The starting design is an antibody Fv that sits against a largely helical surface of a phage tail protein from Campylobacterales, making most of its contacts through the heavy chain. All structures and binding outcomes described here are computational predictions, and none has been measured experimentally.

The target, possibly one domain of the full protein: MKKITINGKEVTVREPKVRDMRAVAHHASEEDKEVHLIANLTGMSVDEIDDLSVQDYKKLQKELHDFLA

The starting Fv: VH: QVQLVQSGAEVKKPGSSVKVSCKASGGTSIMYSIGWVRQAPGQGLEWVGSVDMDDGETNYARKFQGRVTITADKSSNIAYMELTSLRFEDTAVYYCARRRRPPVLARFSGSSKNEDVWGQGTTVTVSS VL: QSALTQPPSASGSPGQSVTISCTGTYNDIGKRIDISWYQQHAGKVPKLMIFEVSNRPSGVPDRFSGSKSGNTASLTVSGLQAEDEADYYCSSSPFPGTHIVFGGGTKLTVL

A model of the two together, with the target as the first chain:
Amino acid sequence: MKKITINGKEVTVREPKVRDMRAVAHHASEEDKEVHLIANLTGMSVDEIDDLSVQDYKKLQKELHDFLA
Amino acid sequence: QVQLVQSGAEVKKPGSSVKVSCKASGGTSIMYSIGWVRQAPGQGLEWVGSVDMDDGETNYARKFQGRVTITADKSSNIAYMELTSLRFEDTAVYYCARRRRPPVLARFSGSSKNEDVWGQGTTVTVSS
Amino acid sequence: QSALTQPPSASGSPGQSVTISCTGTYNDIGKRIDISWYQQHAGKVPKLMIFEVSNRPSGVPDRFSGSKSGNTASLTVSGLQAEDEADYYCSSSPFPGTHIVFGGGTKLTVL
């Protein structure tokens, strides 16, 4: 798992498991899959993620990329 | 439909500088970067650097570090590339290109959509 | 000397298949998914033919395909046609819009 700063606050991003990937597979758009996956990995709500700056969202995308690489 | 329009050709003396602009038109979007790629006469493609239009993060090729500054004006959707201490070997066509940042899962699953857009190129000639 | 190695030239007759290689390190090719191929006709801007190793943009014929094995990415052009005669460049990056590395280019000749 990784700790990063989001909106001035420390957020823990846990490593994805197969269960996490299956839990988001039903979403129609890739954007929705990603937001819900990040919500599961961070414990943030989807509304909290939707309210993030694009800059903070990019940090979450980079961590997810590093886990899947 | 998105277009990238670059500023016009430049003729410069050695030791001077050049600043090339790249304006995105035809819509606004987020999560993209503008990259700069050059091609000297008869030579291949060479990456110069890029700027993330979301947060202003820049990345420069090591060869250009210290001589290049790439900036972004998000409000006007214009990126700029300034190259200083010009040399004869800097004579090239300079392209800007737009790259979107798709969802990570789409990239790894092979479901990303393509949006590769190039400017028309700006010829920079360095001569005495 | 570029960090990604391509053969300087390749050739084939109409209807044949030609494969162009792009070899780098594990860090530049083996571990990356942001690997692209560009086609450039003389005097024209480059055109994206393949991205993310094997994805084809809309409007690119399916006779263009990409793959990767170990530290080598490959572009295959099947059913070779005269208009495929062009320069081809591979590229890689660690993340979209960052630190792009290009291959030296391959001139494809259609005999």
């Amino acid at each position: 798992m990784k700790k990063i700063t989001i909106n001035g606050k420390e957020v823990t991003v846990r490593e994805p498991k197969v269960r996490d990937m299956r839990a988001v597979a039903h979403h129609a758009s890739e954007e929705d899959k990603e937001v819900h996956l990040i919500a599961n990995l961070t414990g943030m709500s989807v509304d909290e993620i939707d309210d993030l700056s694009v800059q903070d969202y990019k940090k979450l995308q980079k961590e997810l990329h590093d886990f899947l690489a | 439909q998105v277009q990238l329009v670059q500023s016009g050709a430049e003729v410069k003396k050695p030791g001077s500088s050049v600043k090339v602009s790249c304006k995105a038109s035809g819509g606004t979007s987020i999560m993209y970067s503008i990259g700069w790629v050059r091609q000297a006469p008869g030579q291949g493609l060479e990456w110069v650097g890029s700027v993330d239009m979301d947060d202003g993060e820049t990345n420069y090729a090591r060869k250009f570090q210290g001589r290049v500054t790439i900036t972004a004006d998000k409000s006007s959707n214009i990126a700029y590339m300034e190259l200083t201490s010009l040399r004869f070997e800097d004579t090239a066509v300079y392209y800007c290109a737009r790259r979107r940042r798709p969802p990570v899962l789409a990239r790894f699953s092979g479901s990303s959509k393509n949006e590769d857009v190039w400017g028309q190129g700006t010829t920079v000639t360095v001569s005495s | 000397q570029s960090a990604l190695t391509q053969p300087p030239s390749a050739s084939g007759s109409p209807g044949q298949s030609v494969t162009i290689s792009c070899t780098g390190t594990y860090n530049d090719i083996g571990k990356r998914i942001d690997i692209s191929w560009y086609q450039q006709h003389a005097g024209k801007v480059p055109k994206l033919m393949i991205f993310e190793v094997s994805n084809r943009p809309s409007g690119v014929p399916d006779r263009f395909s990409g793959s990767k094995s170990g530290n080598t990415a490959s572009l295959t052009v099947s059913g070779l046609q005269a208009e495929d005669e062009a320069d081809y460049y591979c590229s890689s990056s660690p993340f979209p819009g960052t630190h792009i590395v290009f291959g030296g280019g391959t001139k494809l000749t259609v005999l």

Binder residues carry the prefix H: or L: and are numbered sequentially along each chain; target residues have no prefix. In CDR-H2, H:D52, H:D55 and H:E57 form salt bridges with K58. CDR-H3 runs from H:R101, also beside K58, through H:P103, H:V104 and H:L105, which between them lie against E30, E31, K33, E34, L37, Q61, L64 and H65, to H:F108 on H65, L68 and A69. The light chain reaches the target through L:P94 and L:F95. Each variant is compared with the baseline, the best design up to that point.

L:H99→Y is predicted to be tolerated, with no clear change in binding. Neither ring makes a lasting target contact from this CDR-L3 position, and the starting design remains the baseline.

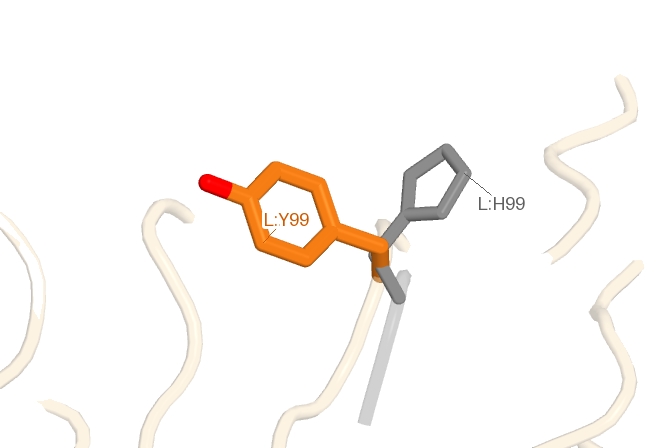
L:H99→Y has no target residue near enough to draw; close-ups show the old side chain in gray, the new in orange and target residues in blue. Dashes in these pictures mark polar contacts in a single prediction; only those that persist from model to model count as bonds in the text.

H:D54→S is expected to leave affinity about the same. Serine still rests against V54, although the backbone hydrogen bond to Q55 is lost. This CDR-H2 position seems not to need its charge, and the substitution is not kept.

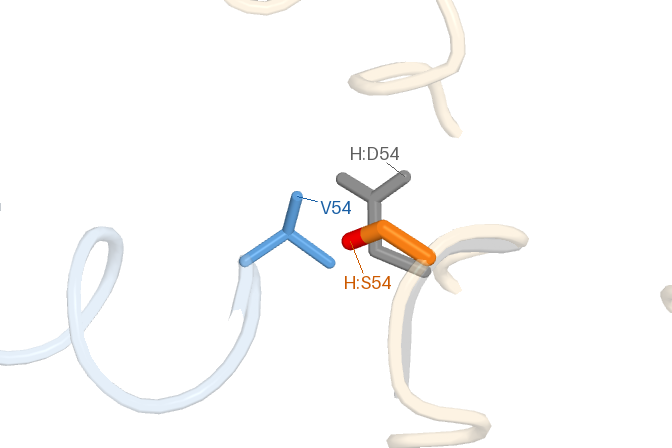
H:D54→S beside target V54.

H:R107→Y is predicted to improve binding. The arginine hydrogen-bonds to H65, whereas the tyrosine has no steady contact in this model. Elsewhere, H:R100 gains a salt bridge with E31 and H:D55 settles against K58, while the H:S111–E30 and L:P94–H65 hydrogen bonds and the L:F95–K62 contact disappear. The benefit may come from a resettling of CDR-H3, but these mixed changes do not establish a cause. The variant becomes the baseline.

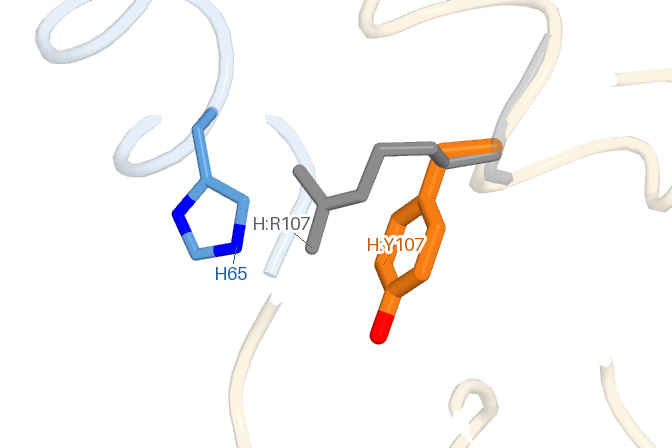
H:R107→Y with target H65.

H:S111→D is expected to reduce affinity. The serine only grazes E30, and aspartate puts a negative charge next to that glutamate. The likely repulsion is not offset by a new contact between H:Y107 and H65.

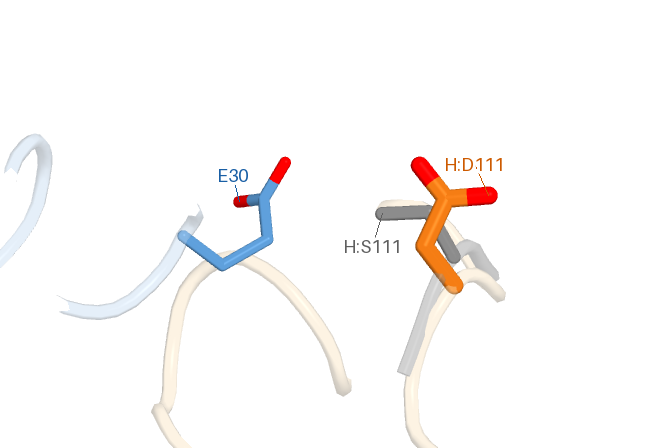
H:S111→D next to target E30.

For H:P103→N, the prediction is severely impaired binding. Proline lies against E30 and E31, but the asparagine variant cannot be placed on the target with confidence, so its contacts offer no explanation.

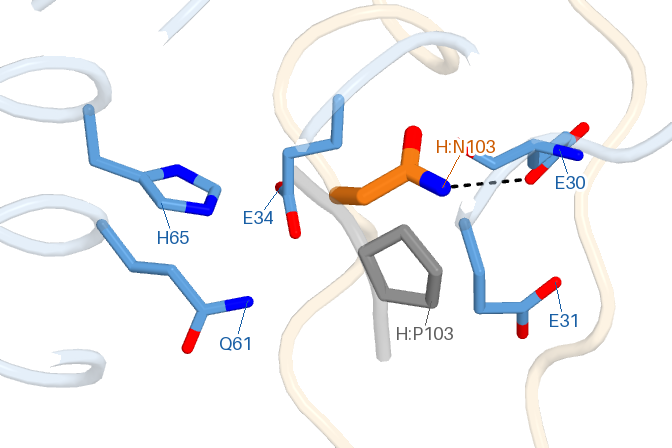
H:P103→N with target E30, E31, E34, Q61 and H65.

H:S111→K is expected to enhance affinity. The faint contact with E30 gives way to a position near K33, a like charge, which does not explain the gain. A long, positive side chain may nevertheless suit the acidic neighborhood of E30, as the result with aspartate also suggests. H:K111 joins H:Y107 in the baseline.

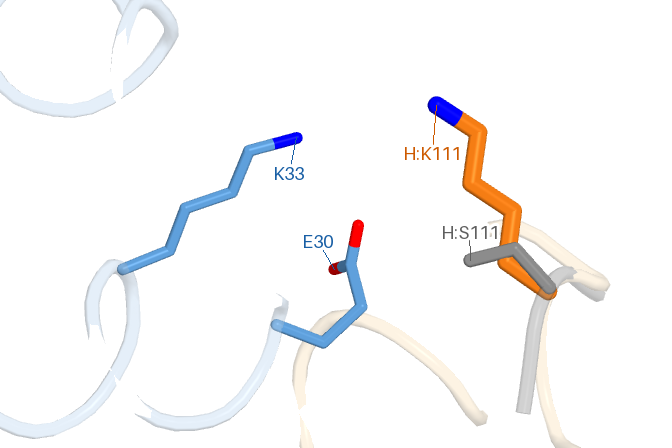
H:S111→K with target E30 and K33.

L:F95→G is predicted to hurt binding. The phenylalanine in CDR-L3 leans on H65, and glycine has no side chain to take its place. H:Y107 picks up contact with H65, but apparently cannot substitute for the missing ring.

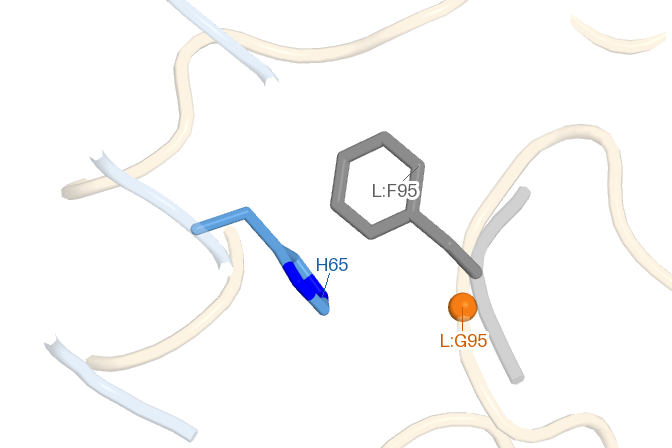
L:F95→G near target H65.

H:F108→S is predicted to be highly damaging. Phenylalanine covers H65, L68 and A69 at the target's C-terminal end, while serine merely brushes L68. The loss of this nonpolar cover is the probable cause, and an added contact between H:L105 and K33 does not compensate.

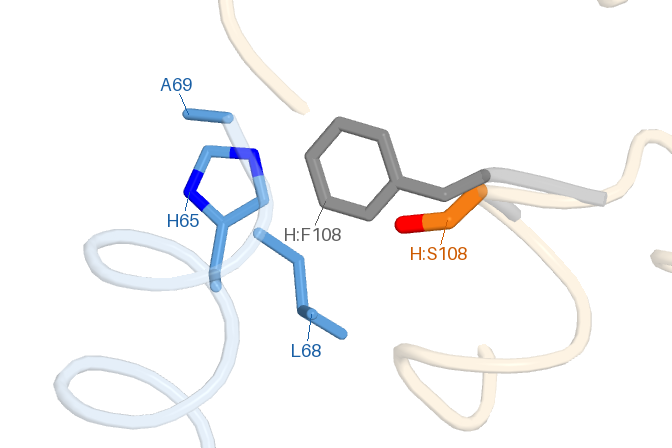
H:F108→S with target H65, L68 and A69.

With H:D54→Y, affinity is expected to fall. Tyrosine keeps the contact with V54 and loses the backbone hydrogen bond to Q55, while H:L105 gains contact with K33. Serine loses the same bond without evident cost, so the bulk of the ring is the likelier problem.

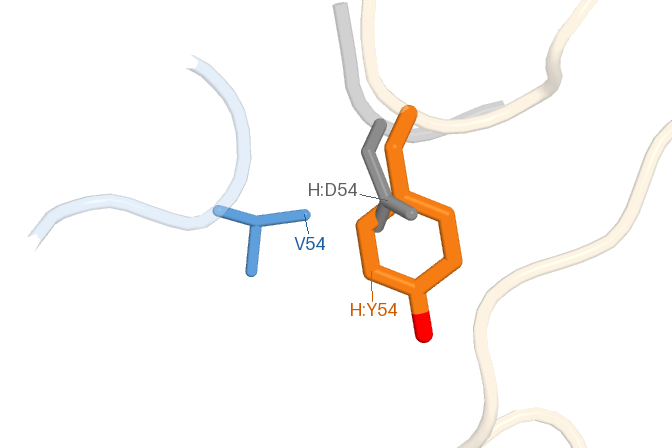
H:D54→Y beside target V54.

H:F108→Y is predicted to impair binding. The ring still covers H65, L68 and A69 and adds a hydrogen bond to H65, and H:K111 comes into contact with E30. The contacts therefore do not account for the decline. One possibility is that the hydroxyl gives up more favorable interactions with water than it recovers at this partly nonpolar site.

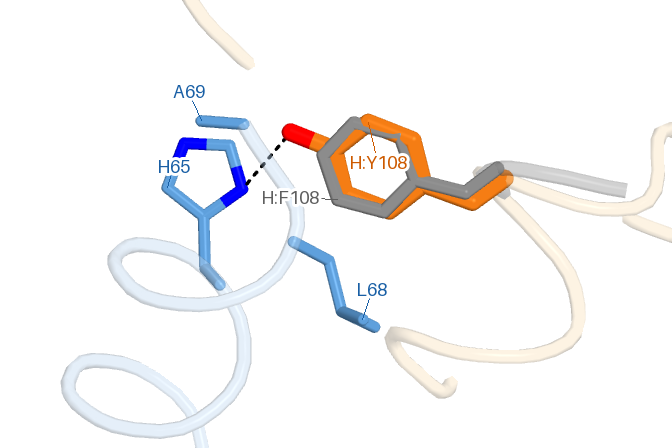
H:F108→Y against target H65, L68 and A69.

H:K111→Y is expected to hurt affinity. Tyrosine removes the like-charge pairing with K33 but finds no steady partner of its own. Taken with serine and aspartate, it suggests that lysine's advantage lies in its positive charge rather than its size.

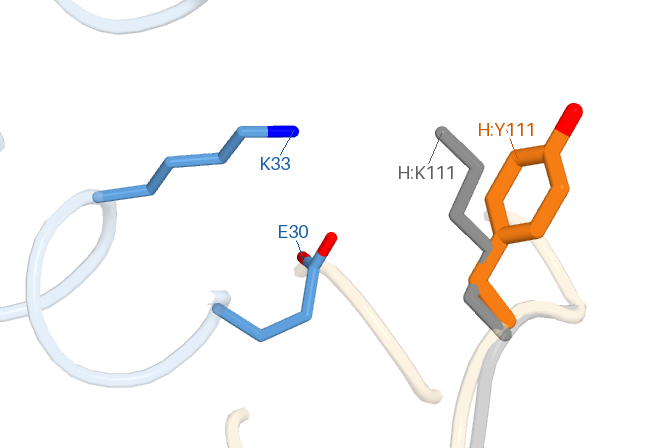
H:K111→Y with target E30 and K33.

Binding is predicted to suffer with H:E57→Y. The glutamate's salt bridge to K58 is lost, and tyrosine makes no lasting contact. The neighbors rearrange as well: H:D55 loses its bridge, H:R101 no longer sits close to the lysine's charge, H:D54 forms a bridge and H:M31 touches K58. The acidic residues appear to work as a group, so that removing one disturbs the others.

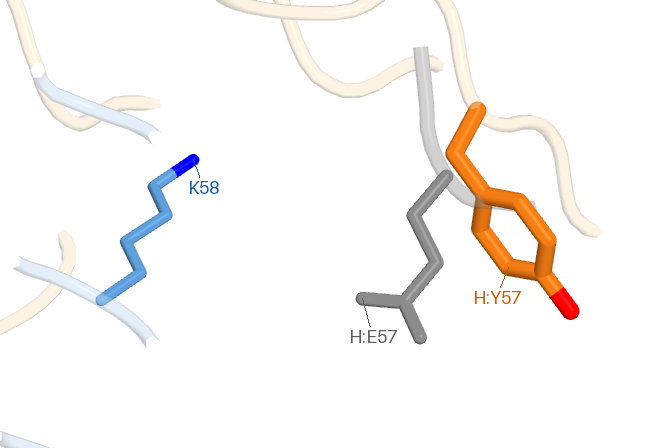
H:E57→Y near target K58.

H:R101→L is expected to reduce affinity sharply. Arginine lies along K58 despite their like charges and hydrogen-bonds to Q61; leucine scarcely reaches K58. Both H:D55 and H:E57 lose their salt bridges to that lysine, and only H:D54 gains one. The arginine may help hold the acidic CDR-H2 loop in position, a role that would outweigh the local repulsion.

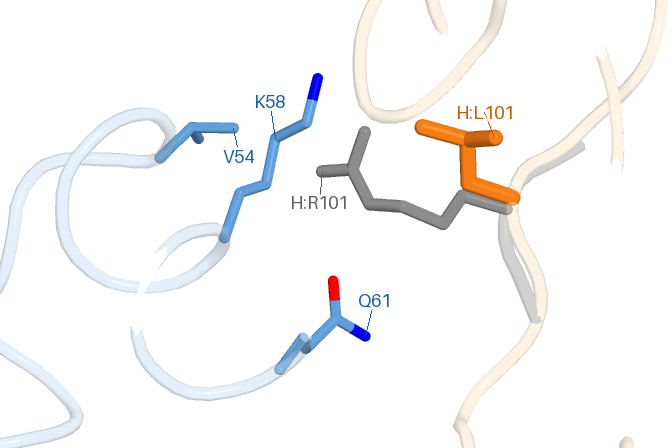
H:R101→L with target V54, K58 and Q61.

H:P103→G is predicted to be strongly advantageous. Proline presses on E30, E31 and E34, while glycine only skims E34 and Q61. The notable gains are two residues along, where H:L105 now contacts K33 and E34 and forms a backbone hydrogen bond to E34, although the H:L105–M21 and H:M31–Y57 contacts are lost. Glycine's lack of a side chain and its backbone freedom probably let the loop seat more closely, which asparagine would not allow. The baseline now carries H:G103, H:Y107 and H:K111.

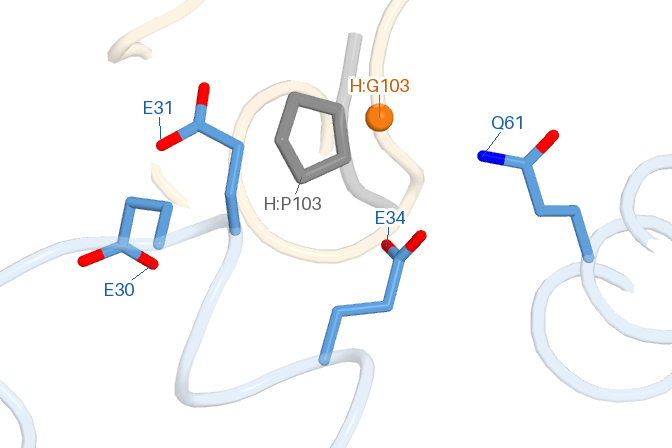
H:P103→G with target E30, E31, E34 and Q61.

H:G103→I is predicted to impair binding greatly. Isoleucine restores the contacts with E30, E31 and E34 that proline makes, but it does so by placing a bulky, β-branched hydrocarbon against carboxylates. Filling this space seems to be a liability, whether the side chain is polar or nonpolar.

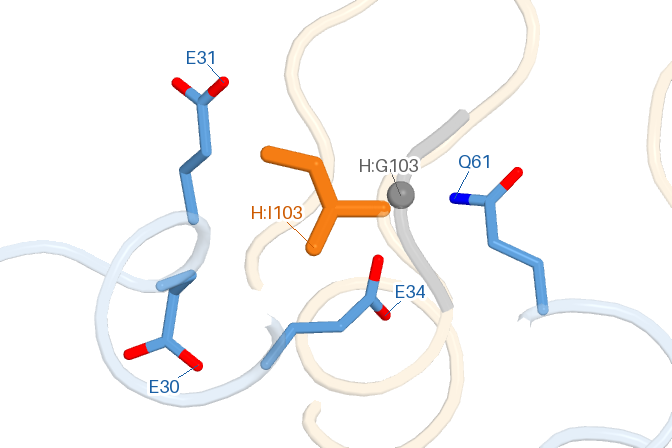
H:G103→I with target E30, E31, E34 and Q61.

H:V104→T is expected to lower affinity. Threonine preserves the backbone hydrogen bond to E34 and the contacts with L64 and H65, and it trades packing against Q61 for a hydrogen bond to that residue's backbone. The two side chains are nearly the same shape, so the site beside L64 probably prefers a methyl group to a hydroxyl.

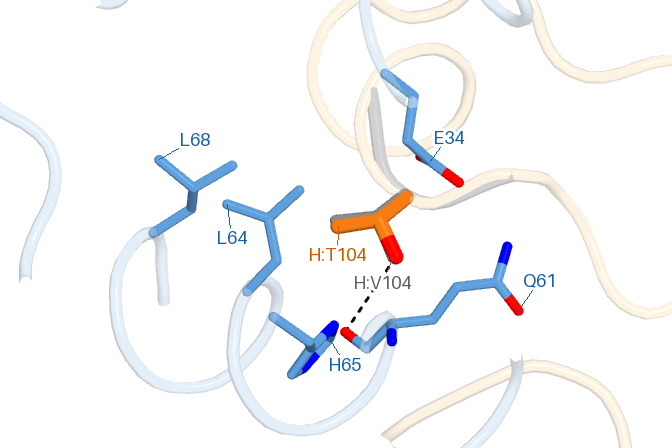
H:V104→T with target E34, Q61, L64, H65 and L68.

H:L105→R is predicted to be very damaging. Leucine nestles against K33, E34 and L37, with its backbone bonded to E34, whereas the arginine variant has no reliable bound arrangement. A long, charged side chain plausibly fits poorly beside L37 and K33, even with glutamates nearby.

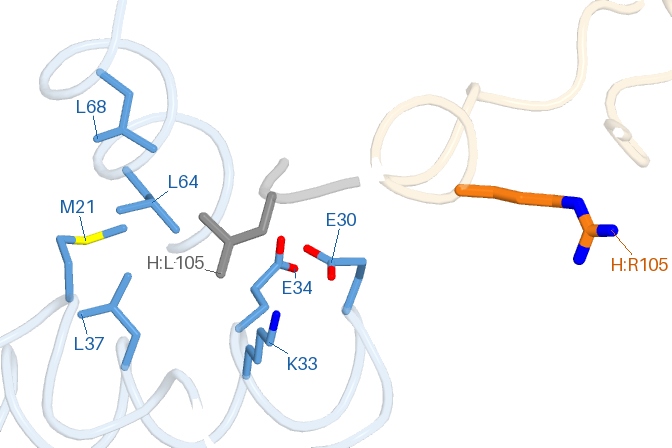
H:L105→R, with the variant laid onto the earlier design's pose, among target M21, E30, K33, E34, L37, L64 and L68.

H:R101→W is expected to hurt binding badly. Tryptophan removes the like-charge pairing, contacts K58 and K62, and hydrogen-bonds to Q61. H:M31 gains contacts with V54 and K58, and H:D54 with K58. Yet H:D55 and H:E57 lose their salt bridges, just as with leucine, which strengthens the inference that arginine supports the charged network around K58.

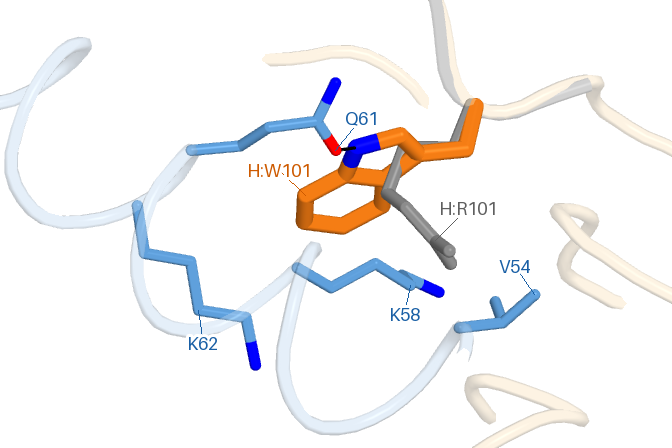
H:R101→W with target V54, K58, Q61 and K62.

The best design overall carries H:P103→G/H:R107→Y/H:S111→K, all in CDR-H3, and is predicted to bind much better than the starting Fv.

Its sequence: VH: QVQLVQSGAEVKKPGSSVKVSCKASGGTSIMYSIGWVRQAPGQGLEWVGSVDMDDGETNYARKFQGRVTITADKSSNIAYMELTSLRFEDTAVYYCARRRRPGVLAYFSGKSKNEDVWGQGTTVTVSS VL: QSALTQPPSASGSPGQSVTISCTGTYNDIGKRIDISWYQQHAGKVPKLMIFEVSNRPSGVPDRFSGSKSGNTASLTVSGLQAEDEADYYCSSSPFPGTHIVFGGGTKLTVL

In its confidently modelled interface, H:Y107 rests on H65 and H:S109 hydrogen-bonds to E30. H:K111 forms a salt bridge with E30 while remaining near K33, consistent with the inferred value of its charge.

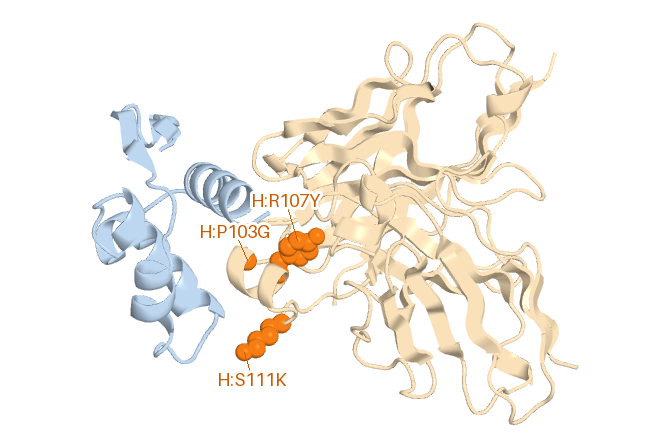
The final complex, with the target in pale blue, the binder in pale orange and the side chains that differ from the start as orange spheres.

Against this target, the predictions favor a binder that surrounds K58 with the acidic side chains of H:D52, H:D55 and H:E57 and keeps arginine at H:101 alongside them. Nearby, H:54 does best with a small residue against V54. They also favor nonpolar packing across the helices: valine at H:104 against Q61, L64 and H65, leucine at H:105 against K33 and L37, and phenylalanine at H:108 over H65, L68 and A69, with L:F95 and H:Y107 also meeting H65. Glycine is preferred at H:103, apparently letting the backbone of H:104 and H:105 bond to E34, and lysine is preferred at H:111 near E30.

The predictions disfavor a side chain at H:103, an acid at H:111, a bulky ring at H:54, removal of the rings at H:108 and L:95, and replacement of the charges at H:57 and H:101. They also disfavor added polarity at H:104, H:105 and H:108, where even a hydroxyl that makes a new hydrogen bond can lower the expected affinity.